Student: The target is a YdbS-like PH domain-containing protein from Bacteroidota.

Target sequence: MKKYTASRLSEGNRIFPCEILMDDLAVTLKLPGFLNGKETTIPMNRISSVDIETPLVGYSTIIIETTGEGAIIAHGFTKAEVSEMKTTLLSKILKS

Starting antibody Fv: VH: EVQLQQSGPELVKPGASVKISCKASGYTFDDNYFNWMKQSPEKSLEWIGEIDTENGETTDNQKFKAKATLTVDKSSSTAYMQLKSLTSEDSAVYYCARDGFAYWGQGTSVTVSS VL: DIVLTQSPASLAVSLGQRATISCRASESLADPNYNNLQWYQQKPGQPPKVLIYAASRLNSGVPARFSGSGSGTDFSLNIHPVEEDDIAMYFCQQYYKLPYTFGGGTKLEIK

Co-folded model of the target and the binder:
């Protein structure tokens, strides 16, 4: 299980920083709230594409599309973090 | 139940300093940050800054950087805000808050009079 | 700094009617997952209380007659039906970027 937490320095993540969790079976986006957070889980066999946006300045975004409806879009990570996430996900997708 | 208990009202003269406390008790908080707000009759709420209880690091609203100094005593779960060089413009109610502003102290009234 | 403009500044509504309070941000409060806006109720002599977070999500213990809507720069708080307990000041607040900023407030009264 790998866990990535968005930087509180990035826009939108100061109070409720989002988290990306990965294991061998799925990727999960956790969106905190006061008492009621949200989780979106995509099994590896349902992922159709993994993209990253790495601007020259500022934080990076990972974009995970599904074969059905839904996506994970998460901002607030370093270039190294989104690159690692992409590499890890593509490897796990190939094995599924 | 989570409680943030602030120190009592302050009546002070111009040029003085005041130190407001905010003690946290109850449930384990979701984050490590105390936030401080000012509310005056002529202005809405203003964010002063926040302090990380784990390491004492602050993030300040630039407007208040010269006015307010934030500190924390981790062992007592108490945050402090010192306001210095007080003028009548500093007369307000000051609040502490935690967990993305989910929990607020009762407020501390500061009155600056000559 | 992000400026939040609330309207109206004061509002008088009959019991049982709908109250609508607007908050307009000087720049978008949206990230991919949230509209980073909170609504507060403040009664005299009390601290503010969070009603709505993420623009539209009802906080625990808040009556369902409160609702929030909007995205980007334009947001609304709705109270329907208005009850006597709703006499208060209402504020919006953004937490998209620092410094955190608040709207000027809306006073709700019963006529």

Tutor: All the structures and binding effects here come from computation rather than measurement.

Student: Numbering each chain sequentially, the first trial is light D31->W/L98->S. What happens?

Tutor: The pair is expected to hurt badly. In the starting design, light D31 rests against target G12 and light L98 against target R14. The variant has no reliable pose, so I can only suggest that tryptophan crowds the target loop or serine gives up useful packing. We keep the starting design.

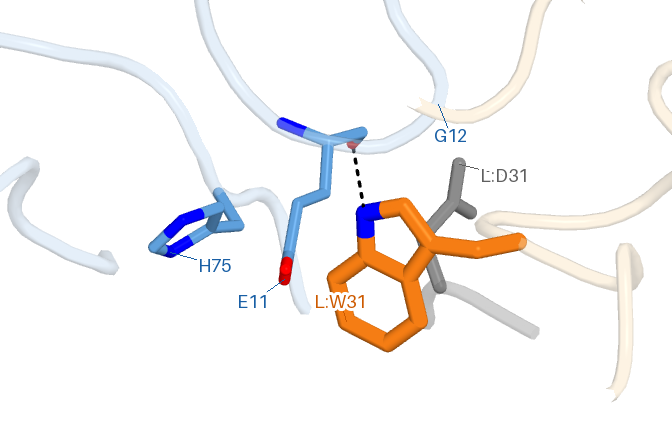
Light D31->W near target E11, G12 and H75, with the old side chain gray, the new one orange and target residues blue. These views use one predicted model apiece and draw its polar contacts as dashes; the text counts only contacts that most of the models share.

Student: What about heavy E50->Y alone?

Tutor: It is far less likely to bind, by the model. Heavy E50 forms salt bridges with target R8 and R14, and with tyrosine no convincing complex emerges. A neutral ring cannot balance two arginines, so the negative charge probably matters.

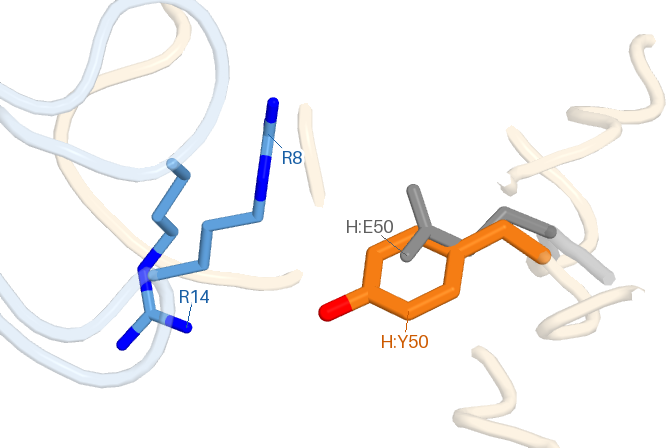
Heavy E50->Y beside target R8 and R14.

Student: And heavy D30->F/light Y34->F?

Tutor: That scores about level with the starting design, which stays. Heavy position 30 makes no consistent contact either way. Light F34 still lies against target F16 and L31 but lacks tyrosine's hydrogen bond to the backbone of target P32, so that bond looks dispensable.

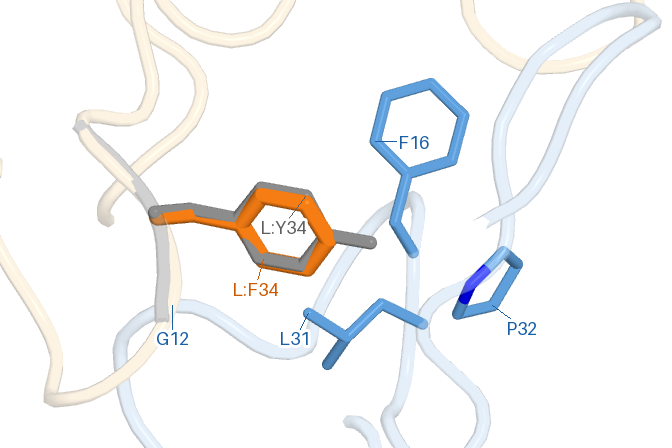
Light Y34->F with target G12, F16, L31 and P32.

Student: Next is heavy A102->L/light D31->N.

Tutor: The modelled interface improves, and this becomes the best design so far. Heavy 102, in CDR-H3, still meets target F34, now with more hydrophobic surface. Light N31 stays against target G12 and adds a hydrogen bond to its backbone; an amide can donate one, unlike a carboxylate. Either substitution could be responsible.

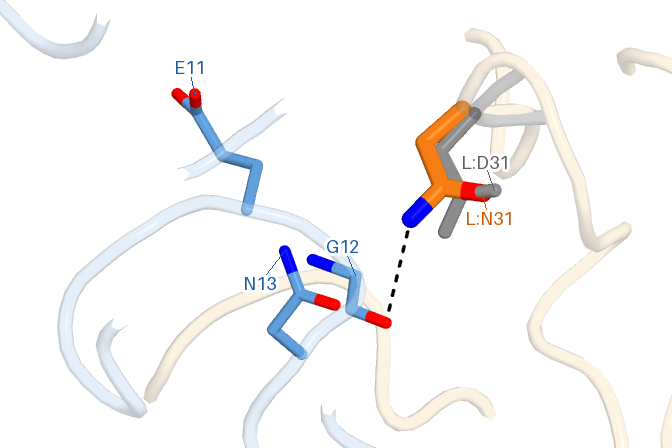
Light D31->N near target E11, G12 and N13.

Student: From there, how does heavy L102->H/light Y34->L fare?

Tutor: It scores far below the best design so far and is dropped. Heavy L102 contacts target F34, and light Y34 contacts target F16, L31 and P32. Both hydrophobic patches are altered at once, and without a dependable pose this trial cannot tell us which suffers.

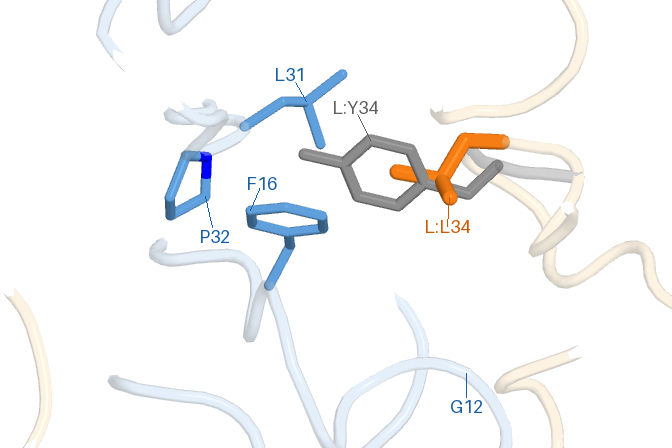
Light Y34->L among target G12, F16, L31 and P32.

Student: What does light R57->E/Y95->H do?

Tutor: It is expected to help, and both are carried forward. Light R57, in CDR-L2, only grazes target L31, P32 and K38, whereas glutamate forms a salt bridge with K38. Light H95 keeps tyrosine's contacts with target I15 and F16, and heavy T59 picks up a hydrogen bond to target R14. Pairing opposite charges is an appealing explanation, though it isn't tested separately.

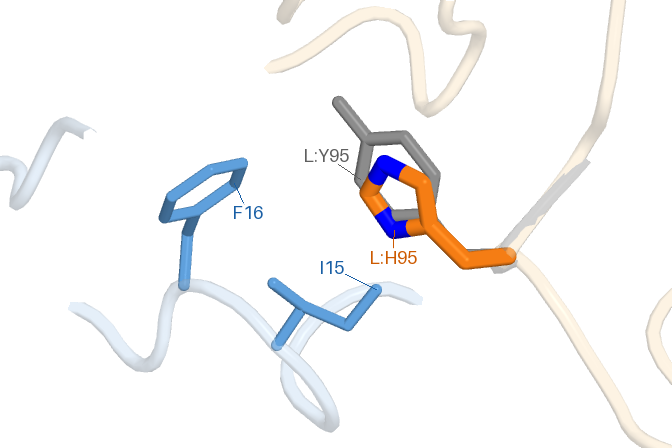
Light Y95->H beside target I15 and F16.

Student: Then light Y34->L/Y100->L?

Tutor: This scores above the best design so far and replaces it. Light L34 retains only the contact with target F16, while light L100 stays against target R14 without tyrosine's hydrogen bond. Fewer contacts don't explain a gain. But leucine is tolerated at light 34 here, which points to heavy H102 as the likelier problem in the earlier pair.

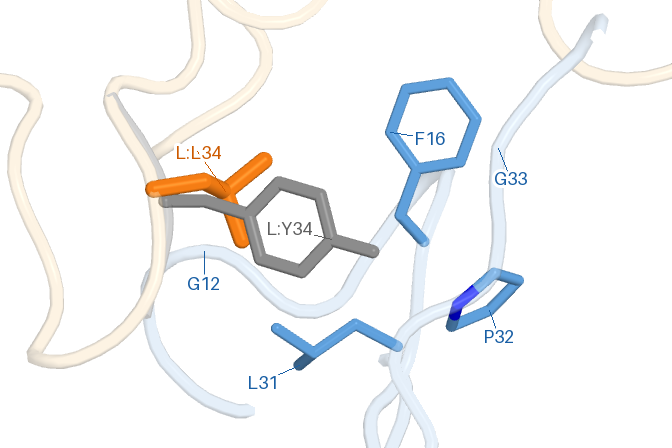
Light Y34->L with target G12, F16, L31, P32 and G33.

Student: How about heavy G100->V/light Y96->H?

Tutor: The modelled interface deteriorates sharply, so neither is kept. Heavy G100 just brushes target I15 and F34. Light Y96, in CDR-L3, lies along target E11 and G12, with a backbone-to-backbone hydrogen bond to G12. No clear pose remains; valine may not fit where glycine does, or histidine may support that loop less well.

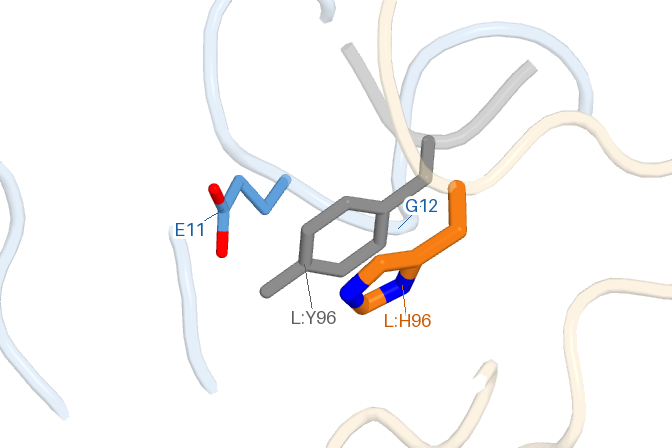
Light Y96->H next to target E11 and G12.

Student: And light N33->L/Y96->D?

Tutor: These are expected to hurt severely and are discarded. Light N33 touches target L31 and hydrogen-bonds to the backbone of target I73, which leucine's side chain cannot do. Aspartate at light 96 would put a negative charge near target E11. Both reasons are conjecture, since the model finds no trustworthy arrangement.

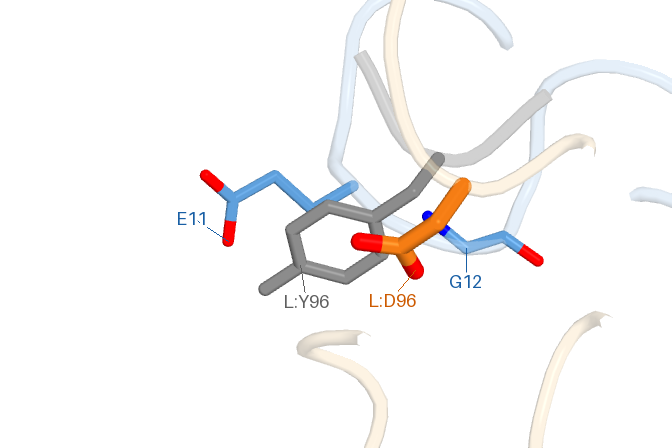
Light Y96->D next to target E11 and G12.

Student: What comes of light N33->K/S60->E?

Tutor: The variant is less likely to bind, by the model, so we pass over it. Light K33 gives up asparagine's contacts and merely skims target A71, and light P32 loses target H75. Light E60 meets target L35 more fully than serine does, and light K97 gains a salt bridge with target E11. Apparently those gains don't replace the hold on the strand carrying I73.

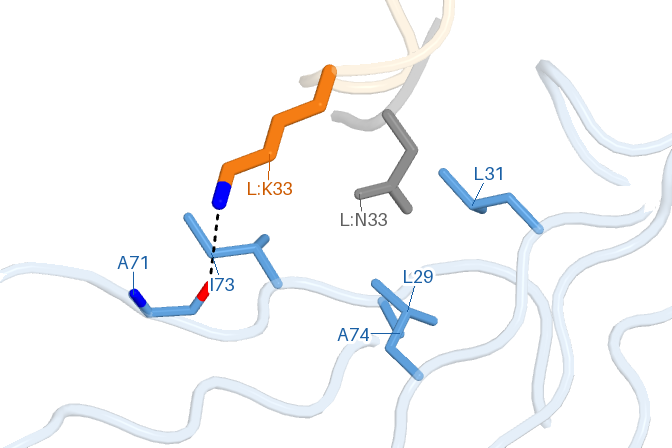
Light N33->K near target L29, L31, A71, I73 and A74.

Student: Next, heavy Y33->M/E50->K.

Tutor: That falls far below the best design so far. Heavy Y33 leans on target R8, and heavy E50 pairs with both R8 and R14. The variant has no credible pose, but lysine would be expected to repel those arginines. Methionine's share is unknown, and neither is retained.

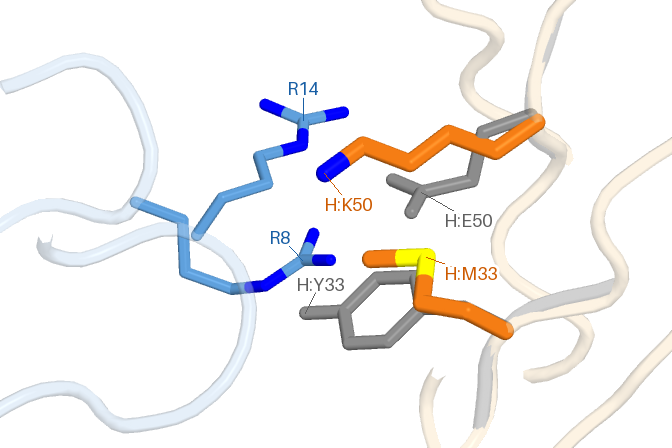
Heavy E50->K/Y33->M overlaid on the earlier design's pose, with target R8 and R14.

Student: What about heavy T59->H/light H95->Y?

Tutor: The modelled interface deteriorates greatly, and the pair is set aside. Heavy 59 trades a faint contact with target R14 for packing against target L9, while light 95 still meets target I15 and F16. Elsewhere, light P32 loses target H75, light L34 loses target F16, and light Y53 loses a hydrogen bond to the backbone of target L35. Earlier designs accommodate light Y95, so I suspect the bulkier heavy H59 shifts the fit.

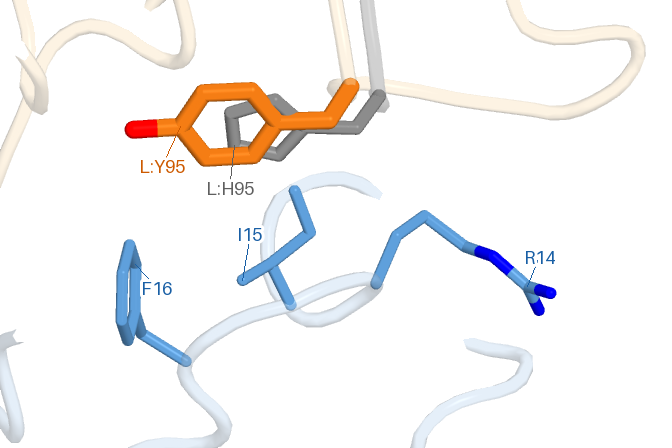
Light H95->Y with target R14, I15 and F16.

Student: And heavy T59->D/L102->W?

Tutor: Binding is far less likely, by the model, and we keep neither. Heavy T59 sits at the edge of target R14, and heavy L102 against target F34. Aspartate might seem suited to an arginine, yet no firm pose results. Tryptophan could be too large beside F34, though the pair leaves that unresolved.

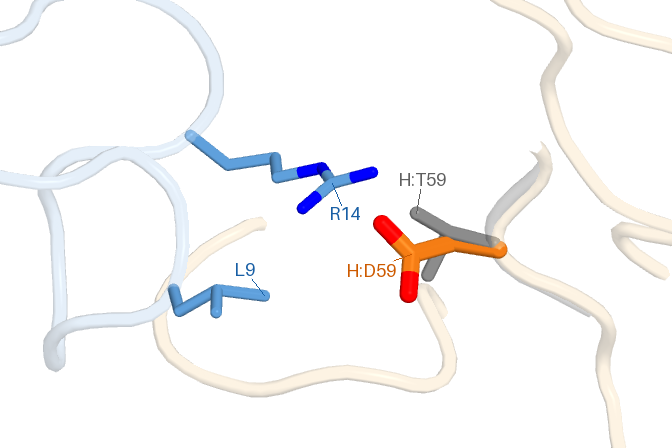
Heavy T59->D overlaid on the earlier design's pose, with target L9 and R14.

Student: How does heavy E50->Y/light Q38->P do?

Tutor: It scores far below the best design so far, which stands. Heavy E50's salt bridges to target R8 and R14 are removed, along with the light Q38 side chain that touches target F34, and the pose becomes uncertain. Heavy E50->Y is very damaging alone, so we learn little about proline.

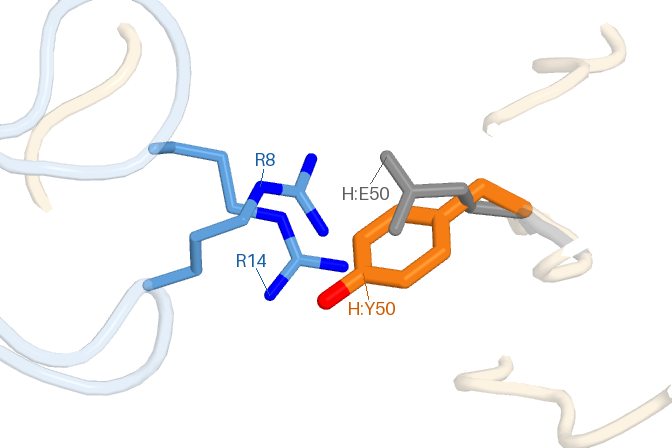
Heavy E50->Y overlaid on the earlier design's pose, with target R8 and R14.

Student: What about the single substitution light N36->A?

Tutor: It is expected to help, giving a new best design so far. Light N36, in CDR-L1, presses on target G12, which alanine hardly reaches. Light N31 loses its hydrogen bond to G12, and light Y96 its packing there. Those losses don't account for the gain, though a smaller side chain may give the loop room.

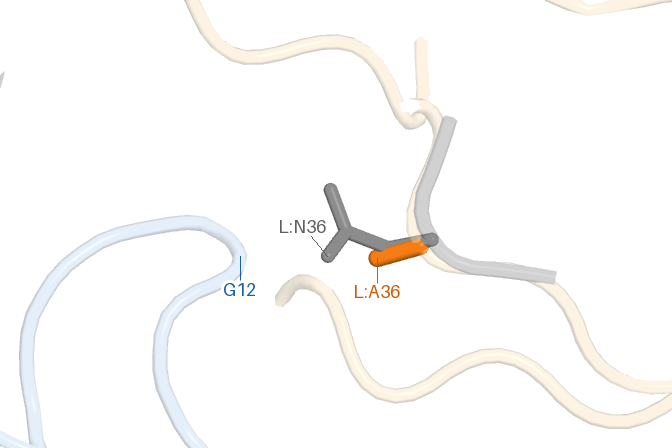
Light N36->A beside target G12.

Student: Then light P32->L/Y53->R?

Tutor: The modelled interface deteriorates markedly, so both are rejected. Light 32 moves from target I73 and H75 to L29 and L31. Light 53, a framework position, keeps target F16 and F34 but loses G33. Heavy L102 parts from target F34, and heavy T59 loses its bond to target R14. Light N31 swaps its bond to target E11 for bonds to G12 and N13. Perhaps rigid proline and flat tyrosine seat the antibody better than these flexible replacements.

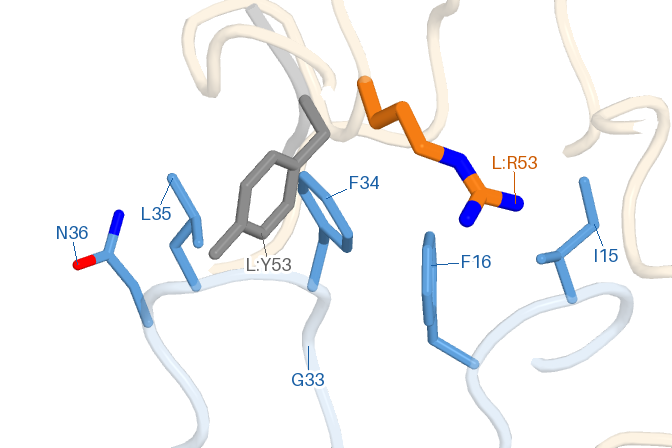
Light Y53->R with target I15, F16, G33, F34, L35 and N36.

Student: And light S60->T?

Tutor: The prediction is essentially unchanged, so serine stays. Either residue scarcely reaches target L35, which suggests a peripheral position. Light H95 loses its contact with target F16, without evident cost.

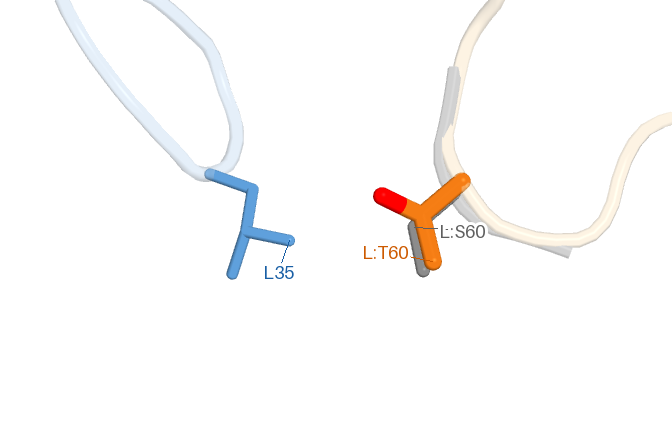
Light S60->T near target L35.

Student: What happens with heavy Y33->L/light Y53->T?

Tutor: They are expected to hurt and aren't adopted. Heavy L33 still touches target R8, but heavy E50 loses its salt bridge there, and heavy T59 its bond to target R14. Light T53 reaches target F16 but no longer G33 or F34. Heavy L102 also loses target F34, although light A54 gains it. The two rings may help hold neighboring contacts in place.

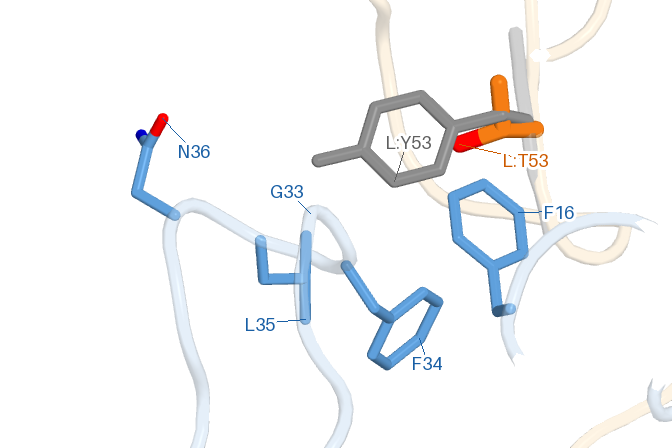
Light Y53->T with target F16, G33, F34, L35 and N36.

Student: Which design is best overall?

Tutor: The one with heavy A102->L and light D31->N/Y34->L/N36->A/R57->E/Y95->H/Y100->L. It scores far above the start, and its interface is predicted with confidence.

Final sequence: VH: EVQLQQSGPELVKPGASVKISCKASGYTFDDNYFNWMKQSPEKSLEWIGEIDTENGETTDNQKFKAKATLTVDKSSSTAYMQLKSLTSEDSAVYYCARDGFLYWGQGTSVTVSS VL: DIVLTQSPASLAVSLGQRATISCRASESLANPNLNALQWYQQKPGQPPKVLIYAASELNSGVPARFSGSGSGTDFSLNIHPVEEDDIAMYFCQQHYKLPLTFGGGTKLEIK

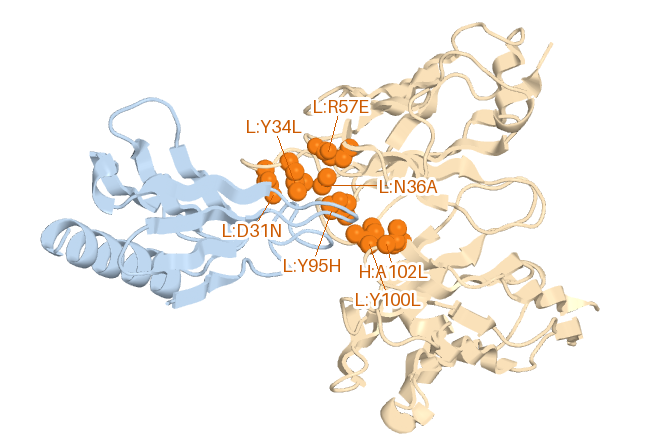
The whole final complex, with the target pale blue, the binder pale orange and side chains that differ from the start as orange spheres.

Student: So what does this target want from a binder?

Tutor: The predictions favor matched charges around a hydrophobic patch. Target R8 and R14 call for an acid at heavy 50, flanked by heavy Y33 and T59 and light L98, while target K38 pairs with light E57. Target I15, F16 and F34 suit rings and medium-sized hydrophobic side chains: heavy F101 and L102, and light L34, H95 and Y53. Light N31 and Y96 bond to the backbone of target E11 and G12, with a small residue preferred at light 36. Light P32 and N33 hold the strand around target I73.

The predictions argue against losing heavy E50's charge. Less certainly, since these come in pairs, they discourage tryptophan at light 31, histidine or tryptophan at heavy 102, and replacing heavy Y33 or T59, or light N33, Y53 or Y96.